Researcher: The target is a universal stress protein from a Cyclobacteriaceae bacterium: MKIMIASDLSENSLLMIEEGVKLARQLNGAVWIIHVVDNTSQYSNLAPGLPKVWNWEEIEQYAIEFLTRETQKYGDVDKEVMVRIGDPKKEIIEQATKLDISYLIIGTHGNTGLSHWVMGSNAEYLIRHATVPVIVVPYKKEAH

The starting binder is a nanobody: EVQLVESGGGLVQAGGSLRLSCVASGIEFGTALNAWYRQPPGNERDWVATIYGLFPRYADSVKGRFTVSRDNAKNTLYLQMNSLEPEDTATYYCWDNSNKIWGQGTLVTVSS

Structure prediction before any mutation:
Amino acid sequence: MKIMIASDLSENSLLMIEEGVKLARQLNGAVWIIHVVDNTSQYSNLAPGLPKVWNWEEIEQYAIEFLTRETQKYGDVDKEVMVRIGDPKKEIIEQATKLDISYLIIGTHGNTGLSHWVMGSNAEYLIRHATVPVIVVPYKKEAH
Amino acid sequence: EVQLVESGGGLVQAGGSLRLSCVASGIEFGTALNAWYRQPPGNERDWVATIYGLFPRYADSVKGRFTVSRDNAKNTLYLQMNSLEPEDTATYYCWDNSNKIWGQGTLVTVSS
């Protein structure tokens, strides 16, 4: 049983990882924690001529170190951290298929300040196009 | 329906401080990358700061003086600007990488 958890590196996603690890313990499953560094802005015509001054490799390394540190406390679970660079919705589906993931756990964008729920475009895409069961965990607005 | 709204700009003397806010509606911050850019009068937009997860990055010209932060509970991106100089005069824009949208901008004028 393989469980993939998609993280956006937010404090809310750390809470979602905790919930996914609880599920993995109950299923005696292994955990894959995936983050995708979205580099698609460098191809957007909406920001022409803007300097590309951030270093994607440095951001990738930060994400690896962050997730490894924040998940080190789950040493009782067989887990793997994976960071990719690309389009989040495509990379997550591709990796879930390649790894034969049993369940994909994703968060939602949660409340947008208008007292209603909004499903993010990545979450909506994953629900429509994933070839594996998807578990949706609502984000909590209050991060500690 | 989806928008970013900057505020907190204004006129300040050199050496002063301002805090800019960018409130999102119709989307949530909590994606990996948000940024501040600025457009000096008569010039192109320049990158100022990026926050990725909890990891901030800064342009050399503002490093040590500016601090970017994000409060996901308030759906707000902040830019704390200290030790302001006349060359910091610009319209400041908020950027959300996940949705590829800009805010309307807020004008900062630093007088000598």

Where do they meet?

Modeller: The binder's CDR2 sits by the target's Leu9, His35, Val37 and the helix carrying Glu58 to Phe66. CDR3 and the framework meet the target loop from Ser41 to Trp54. Numbering runs sequentially along each chain, without an antibody scheme. Every structure and outcome here is a computed prediction, not a measurement.

Researcher: The first trial is G30P with R57E. Gly30 in CDR1 has no stable contact, and Arg57 in CDR2 forms a salt bridge with the target's Glu58. How well does the variant bind?

Modeller: Probably less well than the start, which remains the incumbent. No reliable pose emerges. Glutamate may repel Glu58, or proline may strain CDR1.

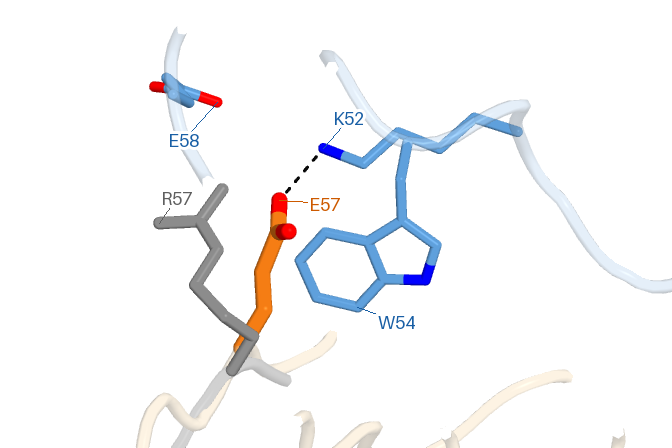
R57E near the target's Lys52, Trp54 and Glu58, with the old side chain gray, the new one orange and target residues blue. Only one of the repeated predictions is pictured each time, with dashes for its possible hydrogen bonds; only those that persist from model to model count as bonds in the text.

Researcher: Are G26N, L54A and N97S favourable? Gly26 has no lasting contact, Leu54 rests on the target's Phe66, and Asn97 in CDR3 hydrogen-bonds to its Ser41.

Modeller: They are predicted to be neutral, so the incumbent stays. The pose shifts, Ala54 only grazes the target's Tyr62, and Asn26 and Ser97 find no regular partner. The lost contacts seem dispensable here.

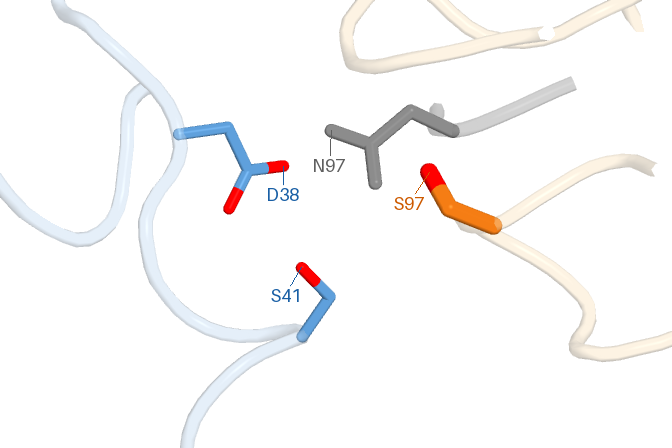
N97S beside the target's Asp38 and Ser41.

Researcher: Take L33Y, Y52H and R57Y. Leu33 touches the target's Trp54, and Arg57 its Glu58. Tyr52 lies against its Leu9, His35, Val37 and Ile59, hydrogen-bonding to His35. Upgrade or downgrade?

Modeller: A predicted downgrade, with no dependable pose. Histidine may fill Tyr52's largely hydrophobic pocket poorly, though either new tyrosine could be responsible.

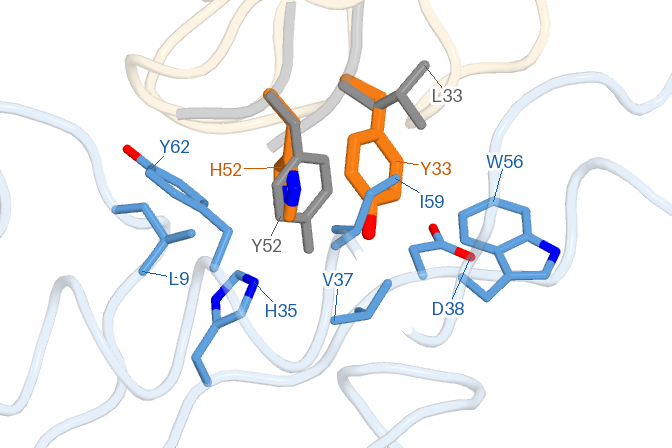
Y52H and L33Y, overlaid on the earlier pose, near the target's Leu9, His35, Val37 and Trp56.

Researcher: What do I27D and Y52M do to complex formation? Ile27 has no stable contact, and Tyr52 occupies that pocket.

Modeller: It is predicted to be disfavoured, and the binder has no clear placement. Methionine lacks the ring and hydroxyl, while Asp27 might unsettle CDR1.

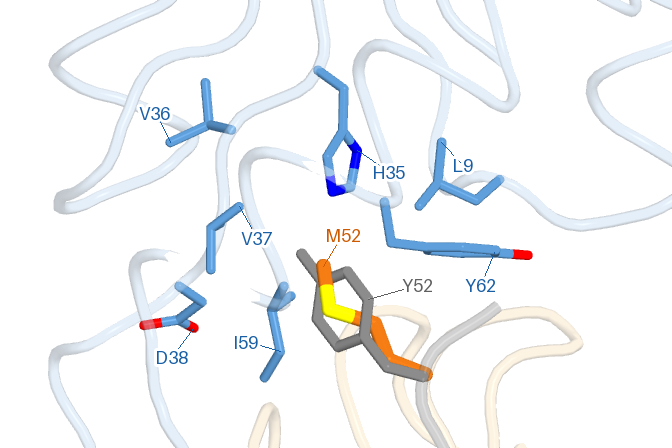
Y52M, overlaid on the earlier pose, among the target's Leu9, His35, Val37 and Ile59.

Researcher: R57I replaces the Glu58 partner, and K100N a CDR3 lysine touching the target's Ser41. How does this pair bind?

Modeller: Probably better, and it becomes the incumbent. The pose shifts, Asn100 hydrogen-bonds to the target's Ser44, and Ile57 has no consistent contact. The binder's Tyr52 gains Tyr62 and its Trp95 gains Ser41, while Leu54 leaves Phe66. The salt bridge appears unnecessary, but neither substitution can take sole credit.

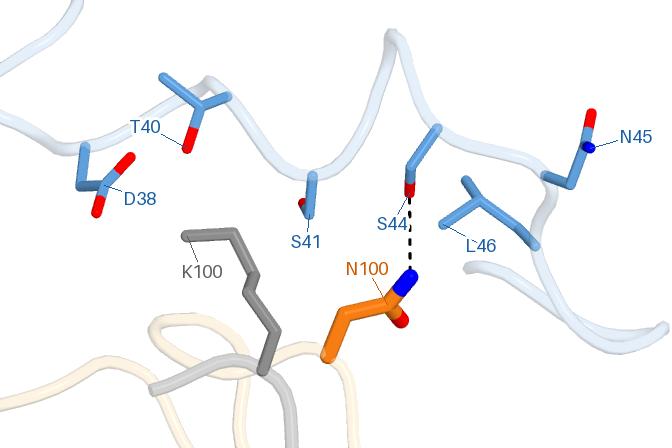
K100N near the target's Ser41, Ser44 and Asn45.

Researcher: Are E28H, T31F and L33E favourable? In CDR1, Glu28 now hydrogen-bonds to the target's Thr112. Thr31 bonds to its Asp8 backbone and touches Leu9 and Ser10, while Leu33 meets its Trp56 and Ile59.

Modeller: They are predicted to be strongly unfavourable, leaving no trustworthy pose. Phe31 may crowd the target's loop, and Glu33 would put charge against hydrophobic side chains.

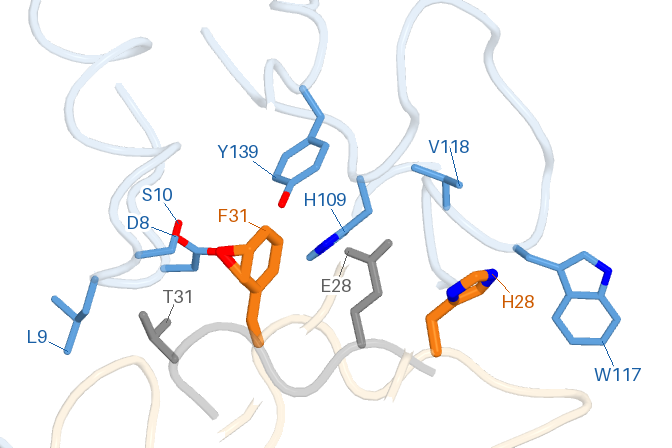
E28H and T31F near the target's Asp8, Leu9, Ser10 and His109.

Researcher: Y52S changes the pocket tyrosine, and S98N a CDR3 serine without a regular partner. Is that a step up or down?

Modeller: A large predicted step down, without a settled pose. Serine would probably leave the pocket mostly empty, although Asn98 could contribute.

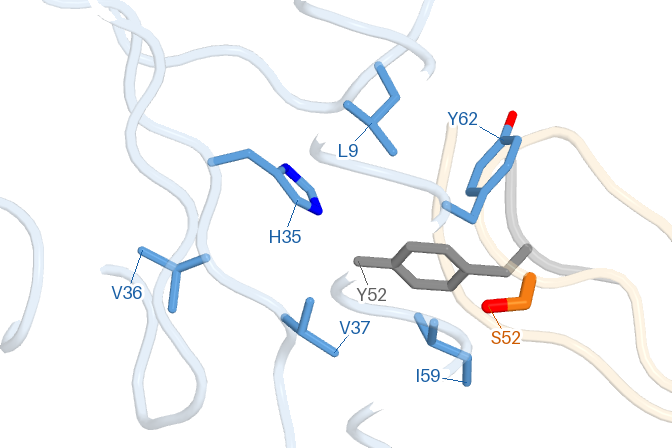
Y52S, overlaid on the earlier pose, by the target's Leu9, His35, Val37 and Tyr62.

Researcher: How do T31L, Y52Q and N97S affect complex formation? Thr31 bonds to the Asp8 backbone, Tyr52 to His35, and Asn97 to the target's Ser41 and Asp38 backbone.

Modeller: It is predicted to be heavily disfavoured, with no convincing pose. All three hydrogen-bonding side chains change, and glutamine probably cannot reproduce an aromatic ring's packing.

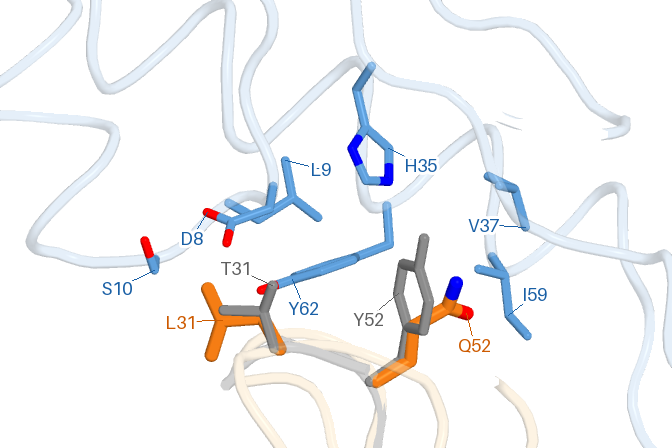
Y52Q and T31L, overlaid on the earlier pose, near the target's Asp8, Leu9 and His35.

Researcher: How well does it bind with N97E and S98K? Asn97 holds Asp38 and Ser41, and Ser98 is free.

Modeller: Probably about as well, so the incumbent stands. Glu97 keeps the Ser41 bond and Lys98 forms a salt bridge with Asp38. As the pose shifts, Leu54 regains Phe66, but Thr31 loses Asp8, Tyr52 loses Tyr62 and Trp95 loses Ser41. Gains and losses may cancel.

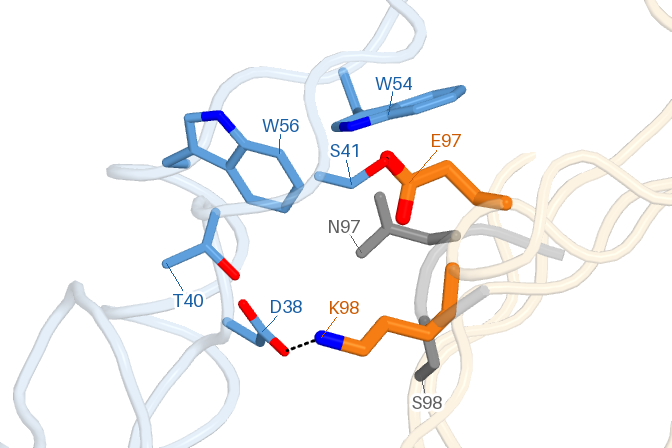
N97E and S98K near the target's Asp38 and Ser41.

Researcher: Are N97E and S98K favourable together with F55I? Phe55 in CDR2 lies against the target's Glu58 and Tyr62.

Modeller: Yes, the predicted gain is large, making this the incumbent. Ile55 contacts the target's Tyr62, Ala63 and Phe66. In the shifted pose, Leu54 forms a backbone-to-backbone hydrogen bond with Leu9. Glu97 keeps Ser41, Lys98 has no stable partner, and Thr31's Asp8 bond goes. The pair alone was neutral, so F55I makes the difference in this background, perhaps because a smaller, branched side chain seats better against the helix.

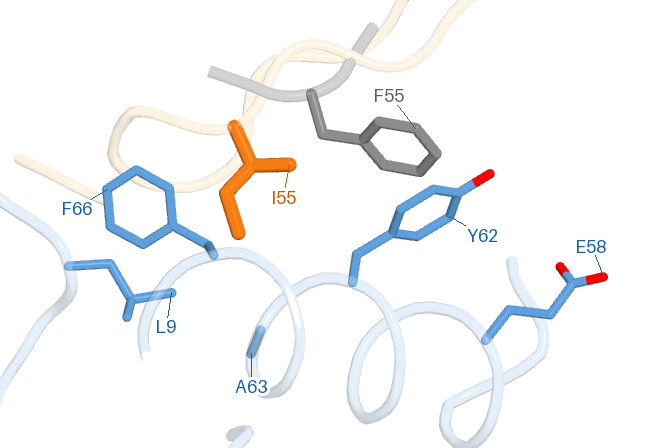
F55I beside the target's Tyr62, Ala63 and Phe66.

Researcher: Consider T50L and N100Q. Thr50 in CDR2 touches the target's Trp54, and Asn100 now just brushes its Leu46. Upgrade or downgrade?

Modeller: A predicted upgrade, and the new incumbent. The binder's Leu50 reaches both Trp54 and Ile59, and Gln100 lies against the target's Tyr43 and Ser44. Leu33 also picks up Trp56, and Tyr52 picks up Val37. Both longer side chains plausibly close gaps.

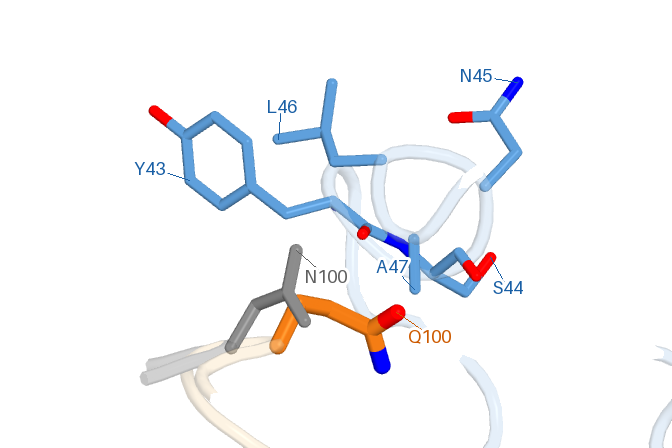
N100Q near the target's Tyr43, Ser44 and Leu46.

Researcher: What about complex formation with L33M, Y52V and I57M? Leu33 contacts the target's Trp54, Trp56 and Ile59, Tyr52 fills its pocket, and Ile57 now touches Tyr62.

Modeller: It is predicted to be strongly disfavoured. The binder docks differently, with Met33 on the target's Leu46 and Ala47, Val52 on Tyr43, and Met57 on Tyr43, Trp54 and Ile59. Losing the tyrosine may remove the anchor for the earlier pose.

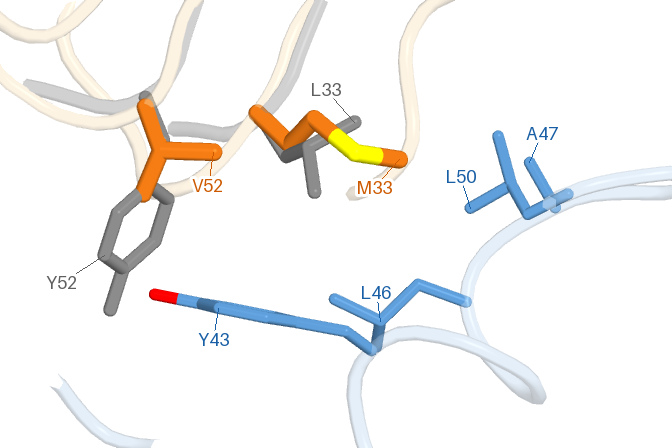
Y52V and L33M, with the old binder overlaid on the new pose, near the target's Tyr43, Leu46 and Ala47.

Researcher: How does it bind after L50F, I57T and E97L? The binder's Leu50 meets Trp54 and Ile59, Ile57 meets Tyr62, and Glu97 now rests on Trp56.

Modeller: Probably far less well. The pose shifts, taking Phe50 to the target's Val53 and Tyr62, and Leu97 to Trp54. Thr57 keeps Tyr62, but Leu33 loses Trp56. Phenylalanine may be too bulky for leucine's space, though its effect is not isolated.

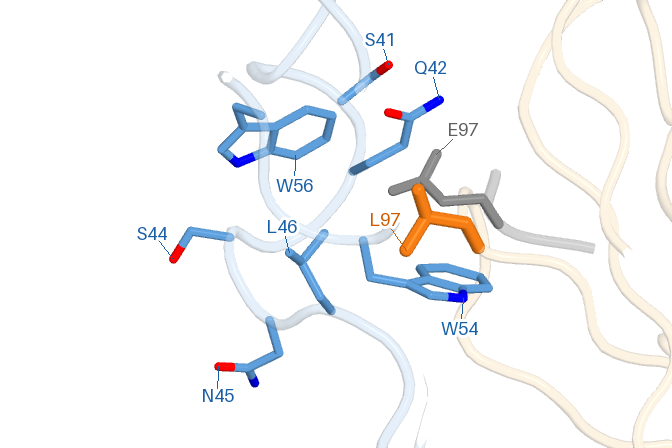
E97L near the target's Ser41, Trp54 and Trp56.

Researcher: Are L33P and I55V favourable? Leu33 spans Trp54, Trp56 and Ile59, and Ile55 spans Tyr62, Ala63 and Phe66.

Modeller: No, they are predicted to be very unfavourable. Pro33 retains only Trp54, and Val55 loses Ala63. Glu97 and Gln100 gain hydrogen bonds to the target's backbone, but these apparently cannot offset the thinner hydrophobic packing.

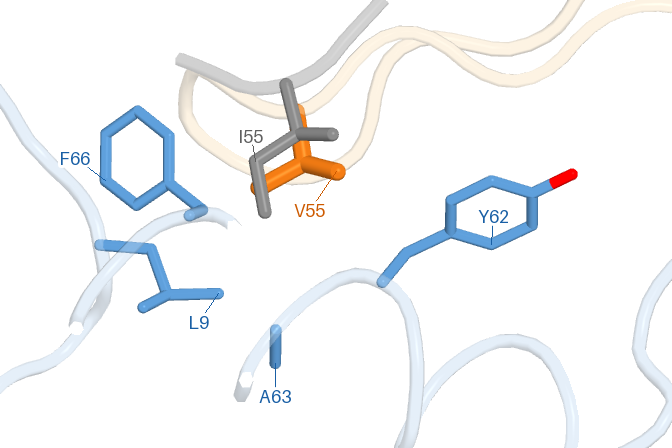
I55V beside the target's Tyr62, Ala63 and Phe66.

Researcher: Take L50T and I57F, where Leu50 touches Trp54 and Ile59, and Ile57 touches Tyr62. Is that a step up or down?

Modeller: A large predicted step down. Phe57 still meets Tyr62, but Thr50 holds no contact, Leu33 loses Ile59 and Tyr52 loses Val37. The binder's Leu50 may support its neighbours' packing, although Phe57 could share the blame.

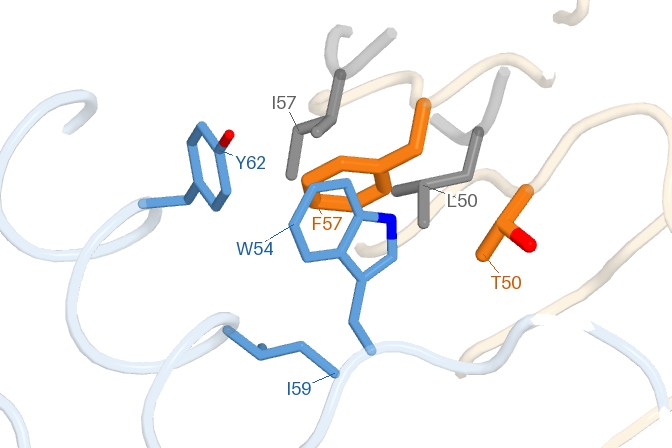
I57F and L50T near the target's Trp54, Ile59 and Tyr62.

Researcher: Which design is best overall?

Modeller: The one carrying T50L, F55I, R57I, N97E, S98K and K100Q: EVQLVESGGGLVQAGGSLRLSCVASGIEFGTALNAWYRQPPGNERDWVALIYGLIPIYADSVKGRFTVSRDNAKNTLYLQMNSLEPEDTATYYCWDEKNQIWGQGTLVTVSS

It is predicted to bind far better than the start, with moderate confidence in the interface.

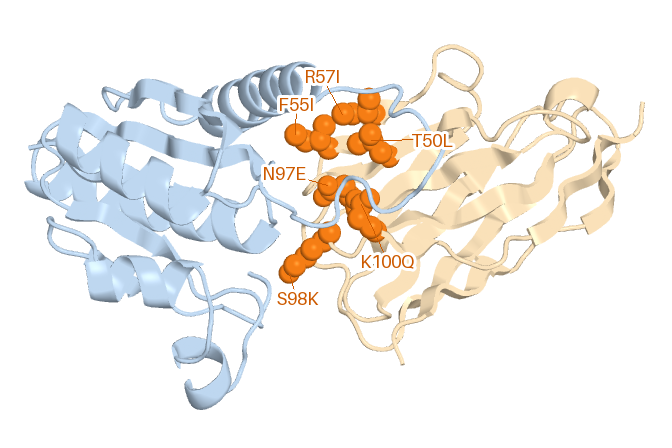
The whole final complex, with the target pale blue, the binder pale orange and side chains that differ from the start as orange spheres.

Researcher: What does this target want from a binder?

Modeller: The predictions favour hydrophobic packing centred on CDR2. The binder's Tyr52 fills the Leu9, Val37 and Ile59 pocket and hydrogen-bonds to His35. Leucines at 33 and 50 cover the target's Trp54 and Ile59. Ile55 fits against Tyr62, Ala63 and Phe66, with Ile57 alongside and Leu54's backbone paired with Leu9. At the edge, polar Gln100 suits Tyr43 and Ser44, while salt bridges appear optional.

The predictions argue against replacing Tyr52 or Leu33, enlarging Thr31, or moving position 50 away from a mid-sized aliphatic side chain. Those substitutions always came with others, so each warning is an inference.